The target is a galectin from Culex, possibly a single domain of the protein.

Target sequence: MPNFMESCSFKMHPIGRTLGDGDELELKGNLQHIDTCFSVNFRFGSGIAYHFGVRLHEEGHHEVFQGYKDDALPDWEEHEPEEWSCEDATLDITFRLSGDEIWILVDGEKQFETFESRVPLEQIISIELMDDINWVEEIKLKFNTNEVE

Starting minibinder: RRRRRLRITIRLFLRRVPNGGGEPVFAVKIIVTIEDDDGDVEEETADYRVLSDELDEIIALALAAVRRRRR

All structures and outcomes here are computed: a prediction, rather than an experiment, decides how each mutant fares.

Each mutant is compared with the parent, the best design so far, which at first is the starting minibinder. F26D replaces Phe26, on the binder's second strand, where the ring rests against target Met5. The mutant comes out far behind in the prediction. Asp26 touches target Phe4 and hydrogen-bonds to its backbone, while binder Arg16 loses its hydrogen bond to target Asn134. A small, charged side chain is probably a poor substitute for an aromatic ring beside these nonpolar residues.

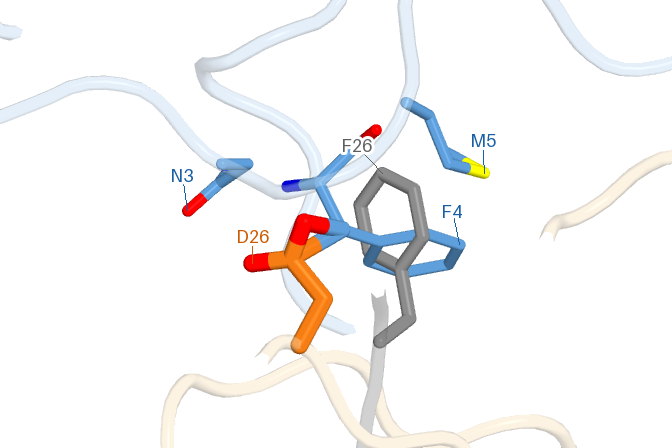
F26D near target Asn3, Phe4 and Met5, with the old side chain in gray, the new one in orange and target residues in blue. Dashes in these pictures mark polar contacts in a single prediction; a bond that most other predictions lack is treated as absent in the text.

L6F changes the start of the binder's first strand, where Leu6 makes a backbone hydrogen bond with target Thr145 and lies against Glu147. The replacement is computed to be unfavorable. Phe6 keeps both interactions, so the contacts do not explain the loss. The larger, stiffer ring may be awkward to accommodate in these polar surroundings.

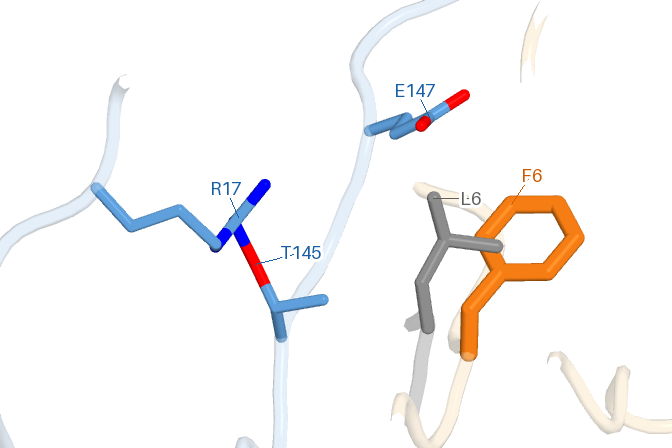
L6F with target Arg17, Thr145 and Glu147.

I8L alters Ile8, further along that strand, which pairs with the backbone of target Phe143 and leans on Arg17. The change is predicted to be tolerated, with no real gain, and the parent stays. Leu8 preserves both interactions and adds side-chain contact with Phe143, although binder Ile59 slips away from target Ile15. A nonpolar side chain of the same size seems to serve equally well despite its different branching.

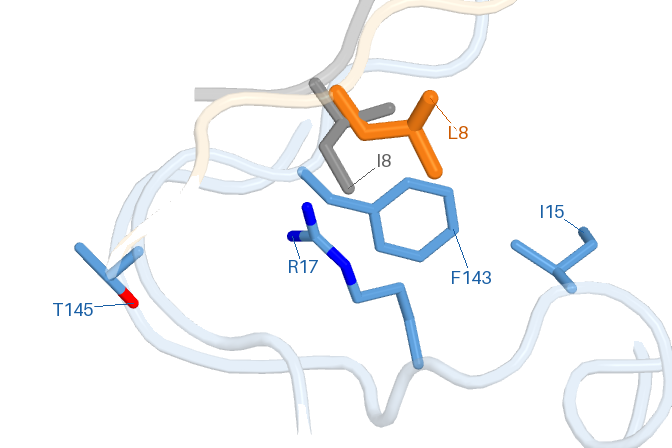
I8L among target Ile15, Arg17, Phe143 and Thr145.

R5P falls in the loop leading into the first strand, where binder Arg5 only grazes target Asn144, Thr145 and Asn146. The modelled interaction gets stronger, and this mutant becomes the parent. Pro5 makes only light contact with target Arg17 and Thr145, and binder Arg4 loses its backbone hydrogen bond to target Glu147, so the contacts offer no clear reason for the gain. Proline restricts the backbone and may steady the entry to the strand.

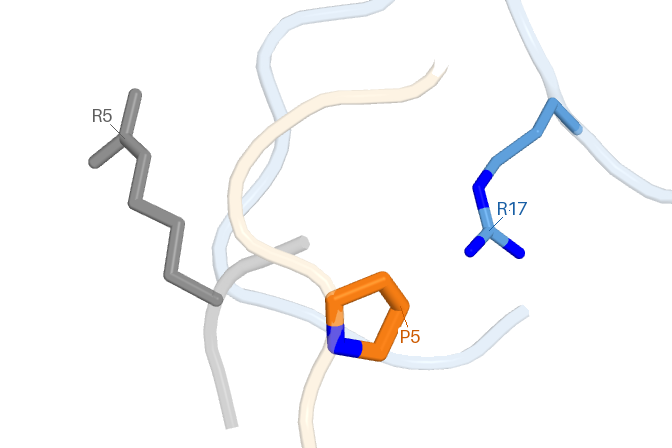
R5P beside target Arg17, with the old binder laid onto the new pose.

I8V shortens binder Ile8, the strand residue that meets target Arg17 and the backbone of Phe143. This mutant ranks far worse than the parent. Val8 keeps the backbone pairing and touches Phe143 but no longer reaches Arg17, and a salt bridge between binder Asp56 and target Lys11 disappears. New interactions between binder Arg4 and target Glu147 do not compensate. Since leucine is tolerated here, the position probably depends more on side-chain size and reach than on branching.

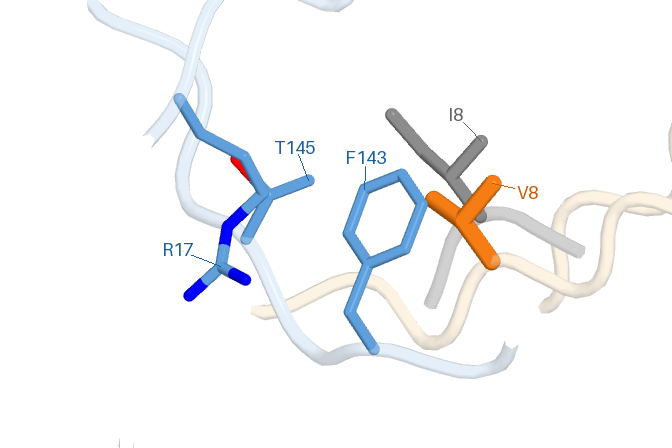
I8V with target Arg17, Phe143 and Thr145.

F13L replaces Phe13, on the binder's first strand, whose ring lies against target Glu138. The prediction puts the mutant well behind. Leu13 still touches Glu138, but neighboring binder Leu12 loses its side-chain contact with target Ile139, and the salt bridge from binder Asp56 to target Lys11 is absent. The broad ring may help hold this stretch of strand in position in a way that leucine cannot.

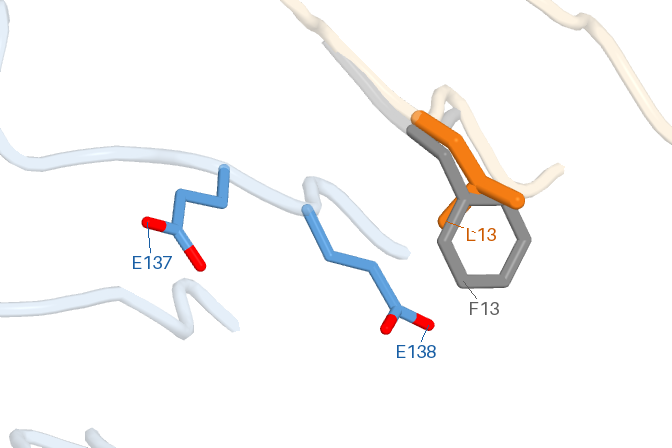
F13L next to target Glu137 and Glu138.

L14K changes binder Leu14, which pairs with the backbone of target Glu137 and sets its side chain against Ile139. The replacement is predicted to be very damaging. Lys14 keeps the pairing, touches target Phe4 and hydrogen-bonds to the backbone of Asn134, but it leaves Ile139. The likely cost is the exchange of a nonpolar contact for a charge that the new hydrogen bond only partly satisfies.

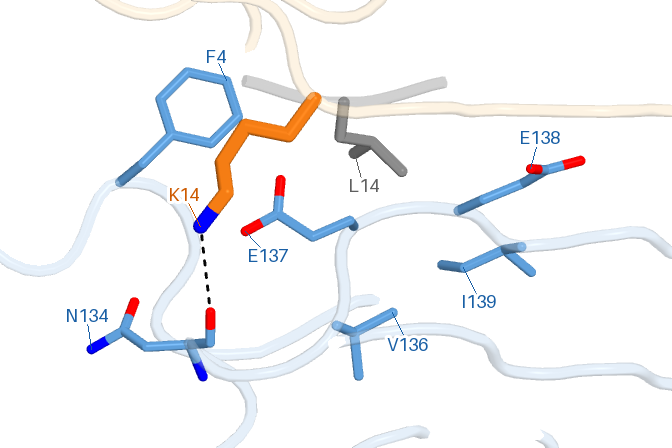
L14K among target Phe4, Asn134, Val136, Glu137, Glu138 and Ile139.

F26D is next made in the parent carrying Pro5, where binder Phe26 only brushes target Met5. The modelled interaction gets much weaker. Asp26 touches target Phe4, and binder Ile8 loses contact with target Arg17. A large penalty in both backgrounds, even when the ring has so little target contact, suggests that Phe26 may also support the binder's own fold, or that a negative charge is unwelcome here.

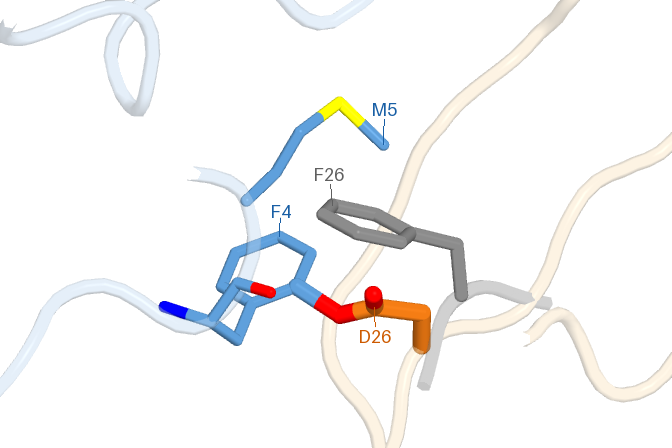
F26D in the Pro5 background, with target Phe4 and Met5.

R7Q removes the charge of Arg7, on the binder's first strand, which lies against the likewise positive target Lys142 and hydrogen-bonds to Asn144. The mutant comes out level in the prediction and is not carried forward. Gln7 still touches Lys142, but the hydrogen bond is gone, as is the bridge from binder Asp56 to target Lys11. Relief of repulsion may offset these losses, or none of these interactions may matter much.

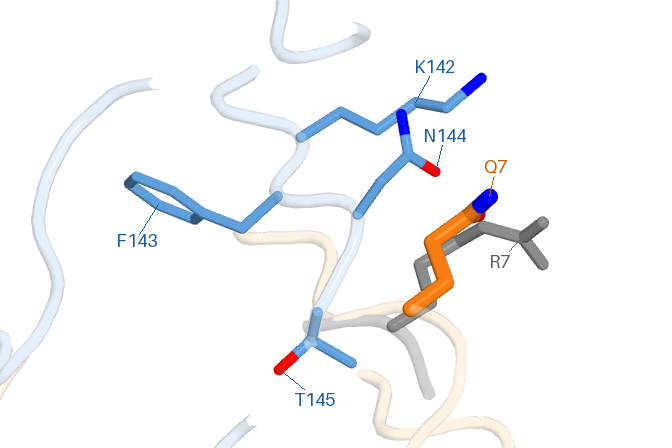
R7Q with target Lys142, Phe143, Asn144 and Thr145.

S52L is in the binder's helix, where Ser52 touches target Met5 and hydrogen-bonds to the backbone of Ser7. The replacement is computed to be favorable, and it joins R5P in the new parent. Leu52 gives up the hydrogen bond and sits only loosely near target Ser7, Cys8 and Ile133, so direct contacts do not account for the gain. A larger nonpolar side chain may better shield this partly hydrophobic edge of the site, and leucine also favors a helix more than serine does.

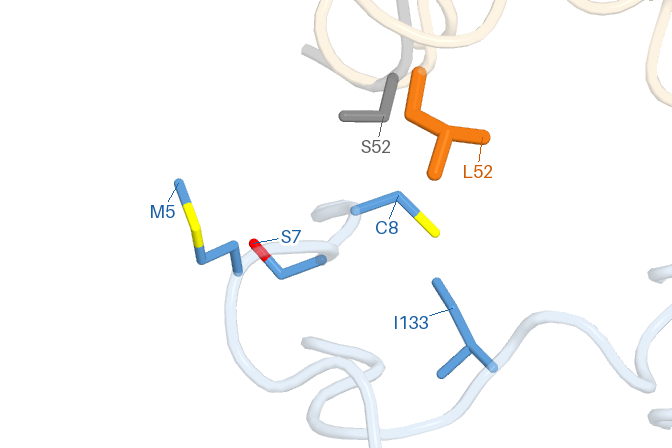
S52L near target Met5, Ser7, Cys8 and Ile133.

L14R puts arginine in place of binder Leu14, the strand residue that touches target Ile139 and pairs with Glu137. The mutant ranks much worse. Arg14 retains the pairing and hydrogen-bonds to the backbone of target Ile133, but contact with Ile139 is lost, and binder Leu55 separates from target Phe10. Lysine and arginine both abandon Ile139, which suggests that this position needs a nonpolar side chain even though acidic target residues lie nearby.

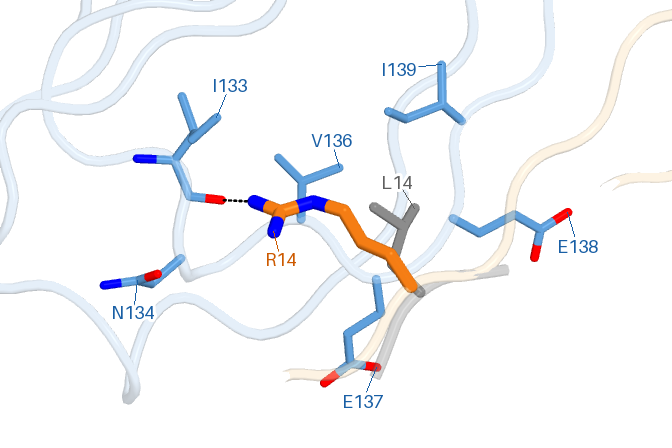
L14R among target Ile133, Asn134, Val136, Glu137, Glu138 and Ile139.

L52I changes the branching of binder Leu52, the helix residue in light contact with target Ser7, Cys8 and Ile133. The computed effect is neutral, so leucine stays. Ile52 settles against target Met5 and Cys8, and binder Leu14 gains side-chain contact with target Glu137. As isoleucine matches leucine despite different contacts, the advantage over serine probably lies in nonpolar bulk more than in one exact fit.

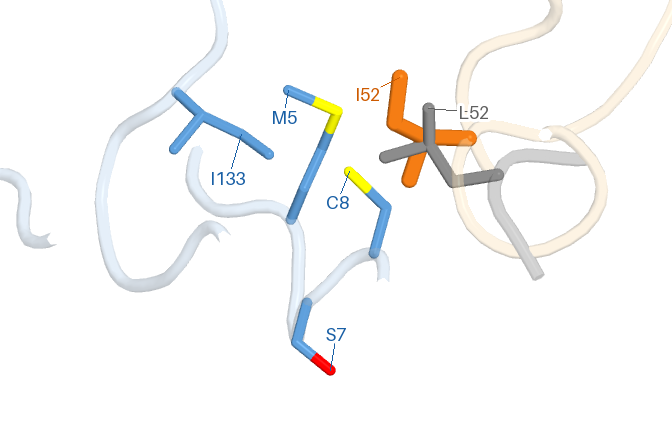
L52I with target Met5, Ser7, Cys8 and Ile133.

R67N replaces Arg67, late in the binder's helix, which hydrogen-bonds to the backbone of target Ile15. The change is predicted to be tolerated but brings no advantage, and it is not kept. The shorter Asn67 has no lasting contact with the target, and binder Leu55 loses touch with target Cys8. The arginine's hydrogen bond apparently contributes little, as is common at an interface rim where water competes for the same groups.

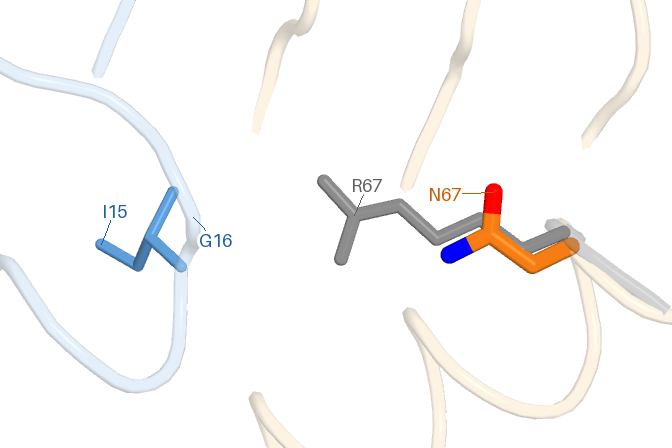
R67N near target Ile15 and Gly16.

L6Q makes binder position 6 polar, where Leu6 in this parent both touches target Thr145 and pairs with its backbone. The mutant ranks about the same, leaving the parent in place. Gln6 only skims target Arg17, Phe143, Asn144 and Thr145, with no steady backbone bond, while binder Ile8 gains contact with Phe143. This end of the strand seems not to need a hydrophobic side chain, and a flexible one may fit more easily than the ring of L6F.

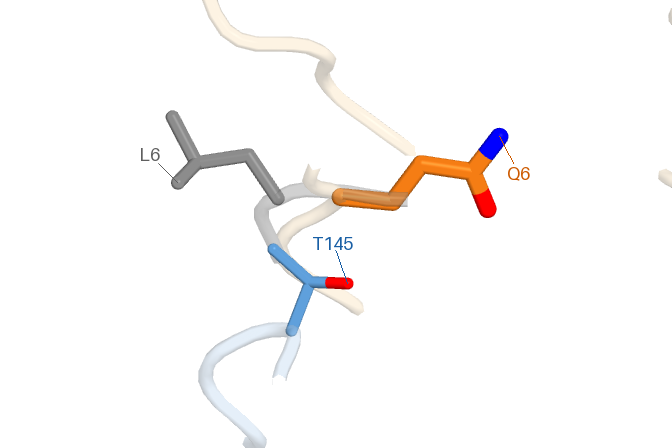
L6Q beside target Thr145.

L12V trims Leu12, in the binder's first strand, which pairs with the backbone of target Ile139 and fits against the side chains of Phe10 and Ile139. The modelled interaction gets weaker. Val12 keeps the backbone pairing but loses both side-chain contacts, and binder Leu55 no longer meets target Cys8. Valine suits a strand well, but it is probably too short to fill this hydrophobic space.

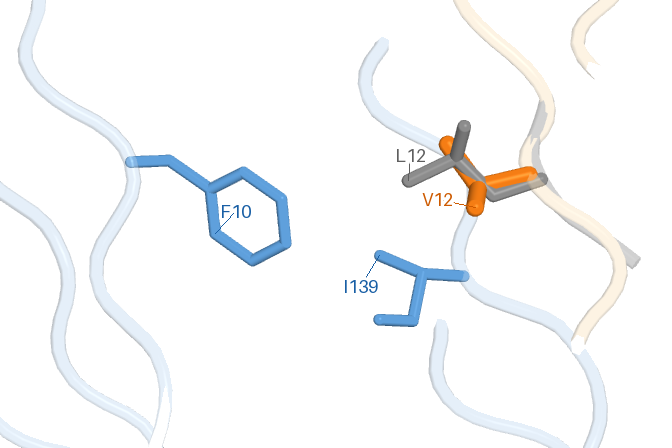
L12V with target Phe10 and Ile139.

I59W enlarges Ile59, in the middle of the binder's helix, where it meets target Phe10 and Ile15. The replacement is computed to be strongly unfavorable. Trp59 touches target Phe10 and Leu141 and hydrogen-bonds to the backbone of Lys11, but leaves Ile15. On the binder's strand, Ile8 parts from target Arg17, Ile10 from Ile15, and Leu12 from Phe10. Although other contacts form along the strand and the loop before it, the bulky ring appears to crowd out the close fit that strand and helix share.

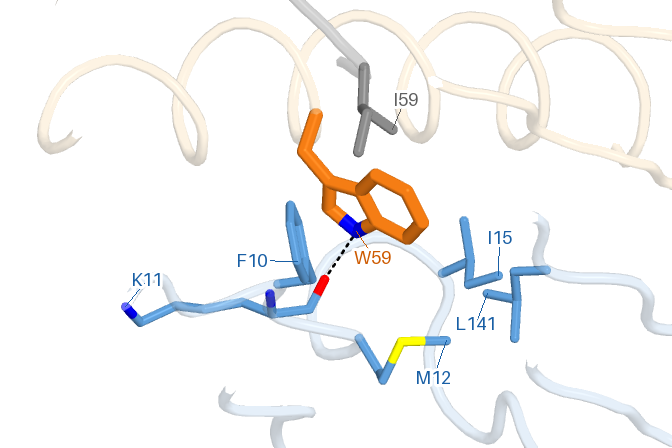
I59W among target Phe10, Lys11, Met12, Ile15 and Leu141.

R7N places a short, neutral side chain at binder position 7, where arginine lies against target Lys142 despite their matching charges. The prediction has the mutant even with the parent, which is retained. Asn7 is only faintly in touch with target Phe143 and Asn144, and binder Ile8 gains contact with Phe143. Together with R7Q, this suggests that neither the contact with Lys142 nor its repulsion counts for much.

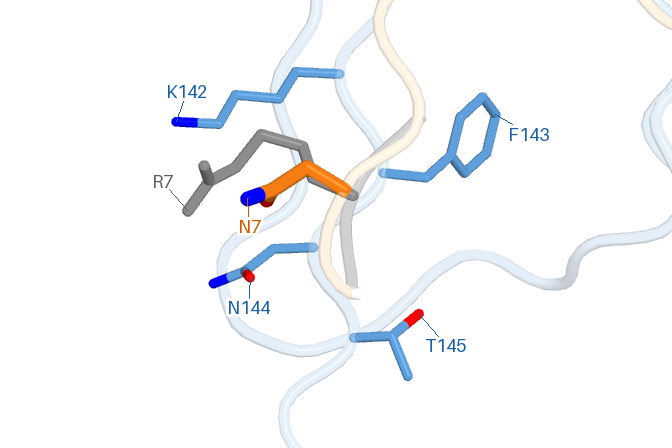
R7N with target Lys142, Phe143, Asn144 and Thr145.

The best design overall is R5P+S52L, which comes out ahead of the starting minibinder and has a confidently predicted interface.

Final sequence: RRRRPLRITIRLFLRRVPNGGGEPVFAVKIIVTIEDDDGDVEEETADYRVLLDELDEIIALALAAVRRRRR

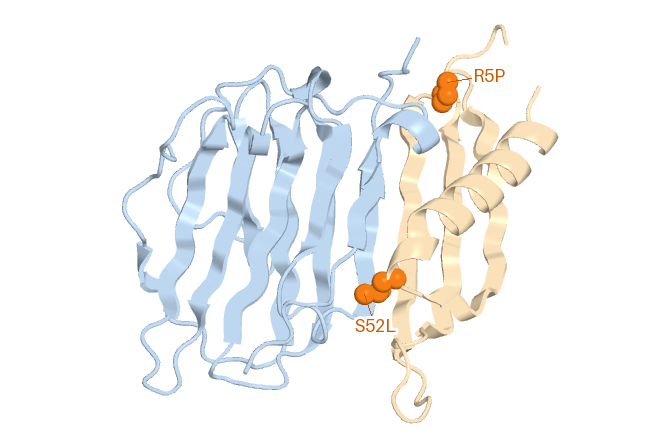
The whole final complex, with the target in pale blue, the binder in pale orange and the side chains that differ from the start as orange spheres.

The predictions favor a binder that lays a strand along target residues 137 to 145, with backbone hydrogen bonds from binder positions 6, 8, 10, 12 and 14, and covers the adjoining hydrophobic patch with a helix. Backbone pairing alone is not enough. Position 8 does best with isoleucine or leucine, long enough to reach target Arg17. Leucine is preferred at 12, against target Phe10 and Ile139, and at 14, against Ile139. Phenylalanine is favored at 13, over target Glu138, and at 26, near target Met5.

In the helix, the predictions favor leucine or isoleucine at 52, and isoleucine over tryptophan at 59, against target Phe10 and Ile15. Proline is advantageous at loop position 5. Binder Ile10, Leu55 and Leu63 also cover the hydrophobic patch, and binder Arg11, Arg16 and Asp56 form salt bridges with target Glu138, Glu6 and Lys11, respectively, but none of these is tested by replacement. Positions 6, 7 and 67 accept neutral polar side chains.

The replacements to avoid, by these predictions, are valine at 8 or 12, leucine at 13, a positive charge at 14, aspartate at 26, and a bulky ring at 6 or 59. At positions 14, 26 and 59, a new hydrogen bond to the target's backbone does not make up for the nonpolar fit that is lost.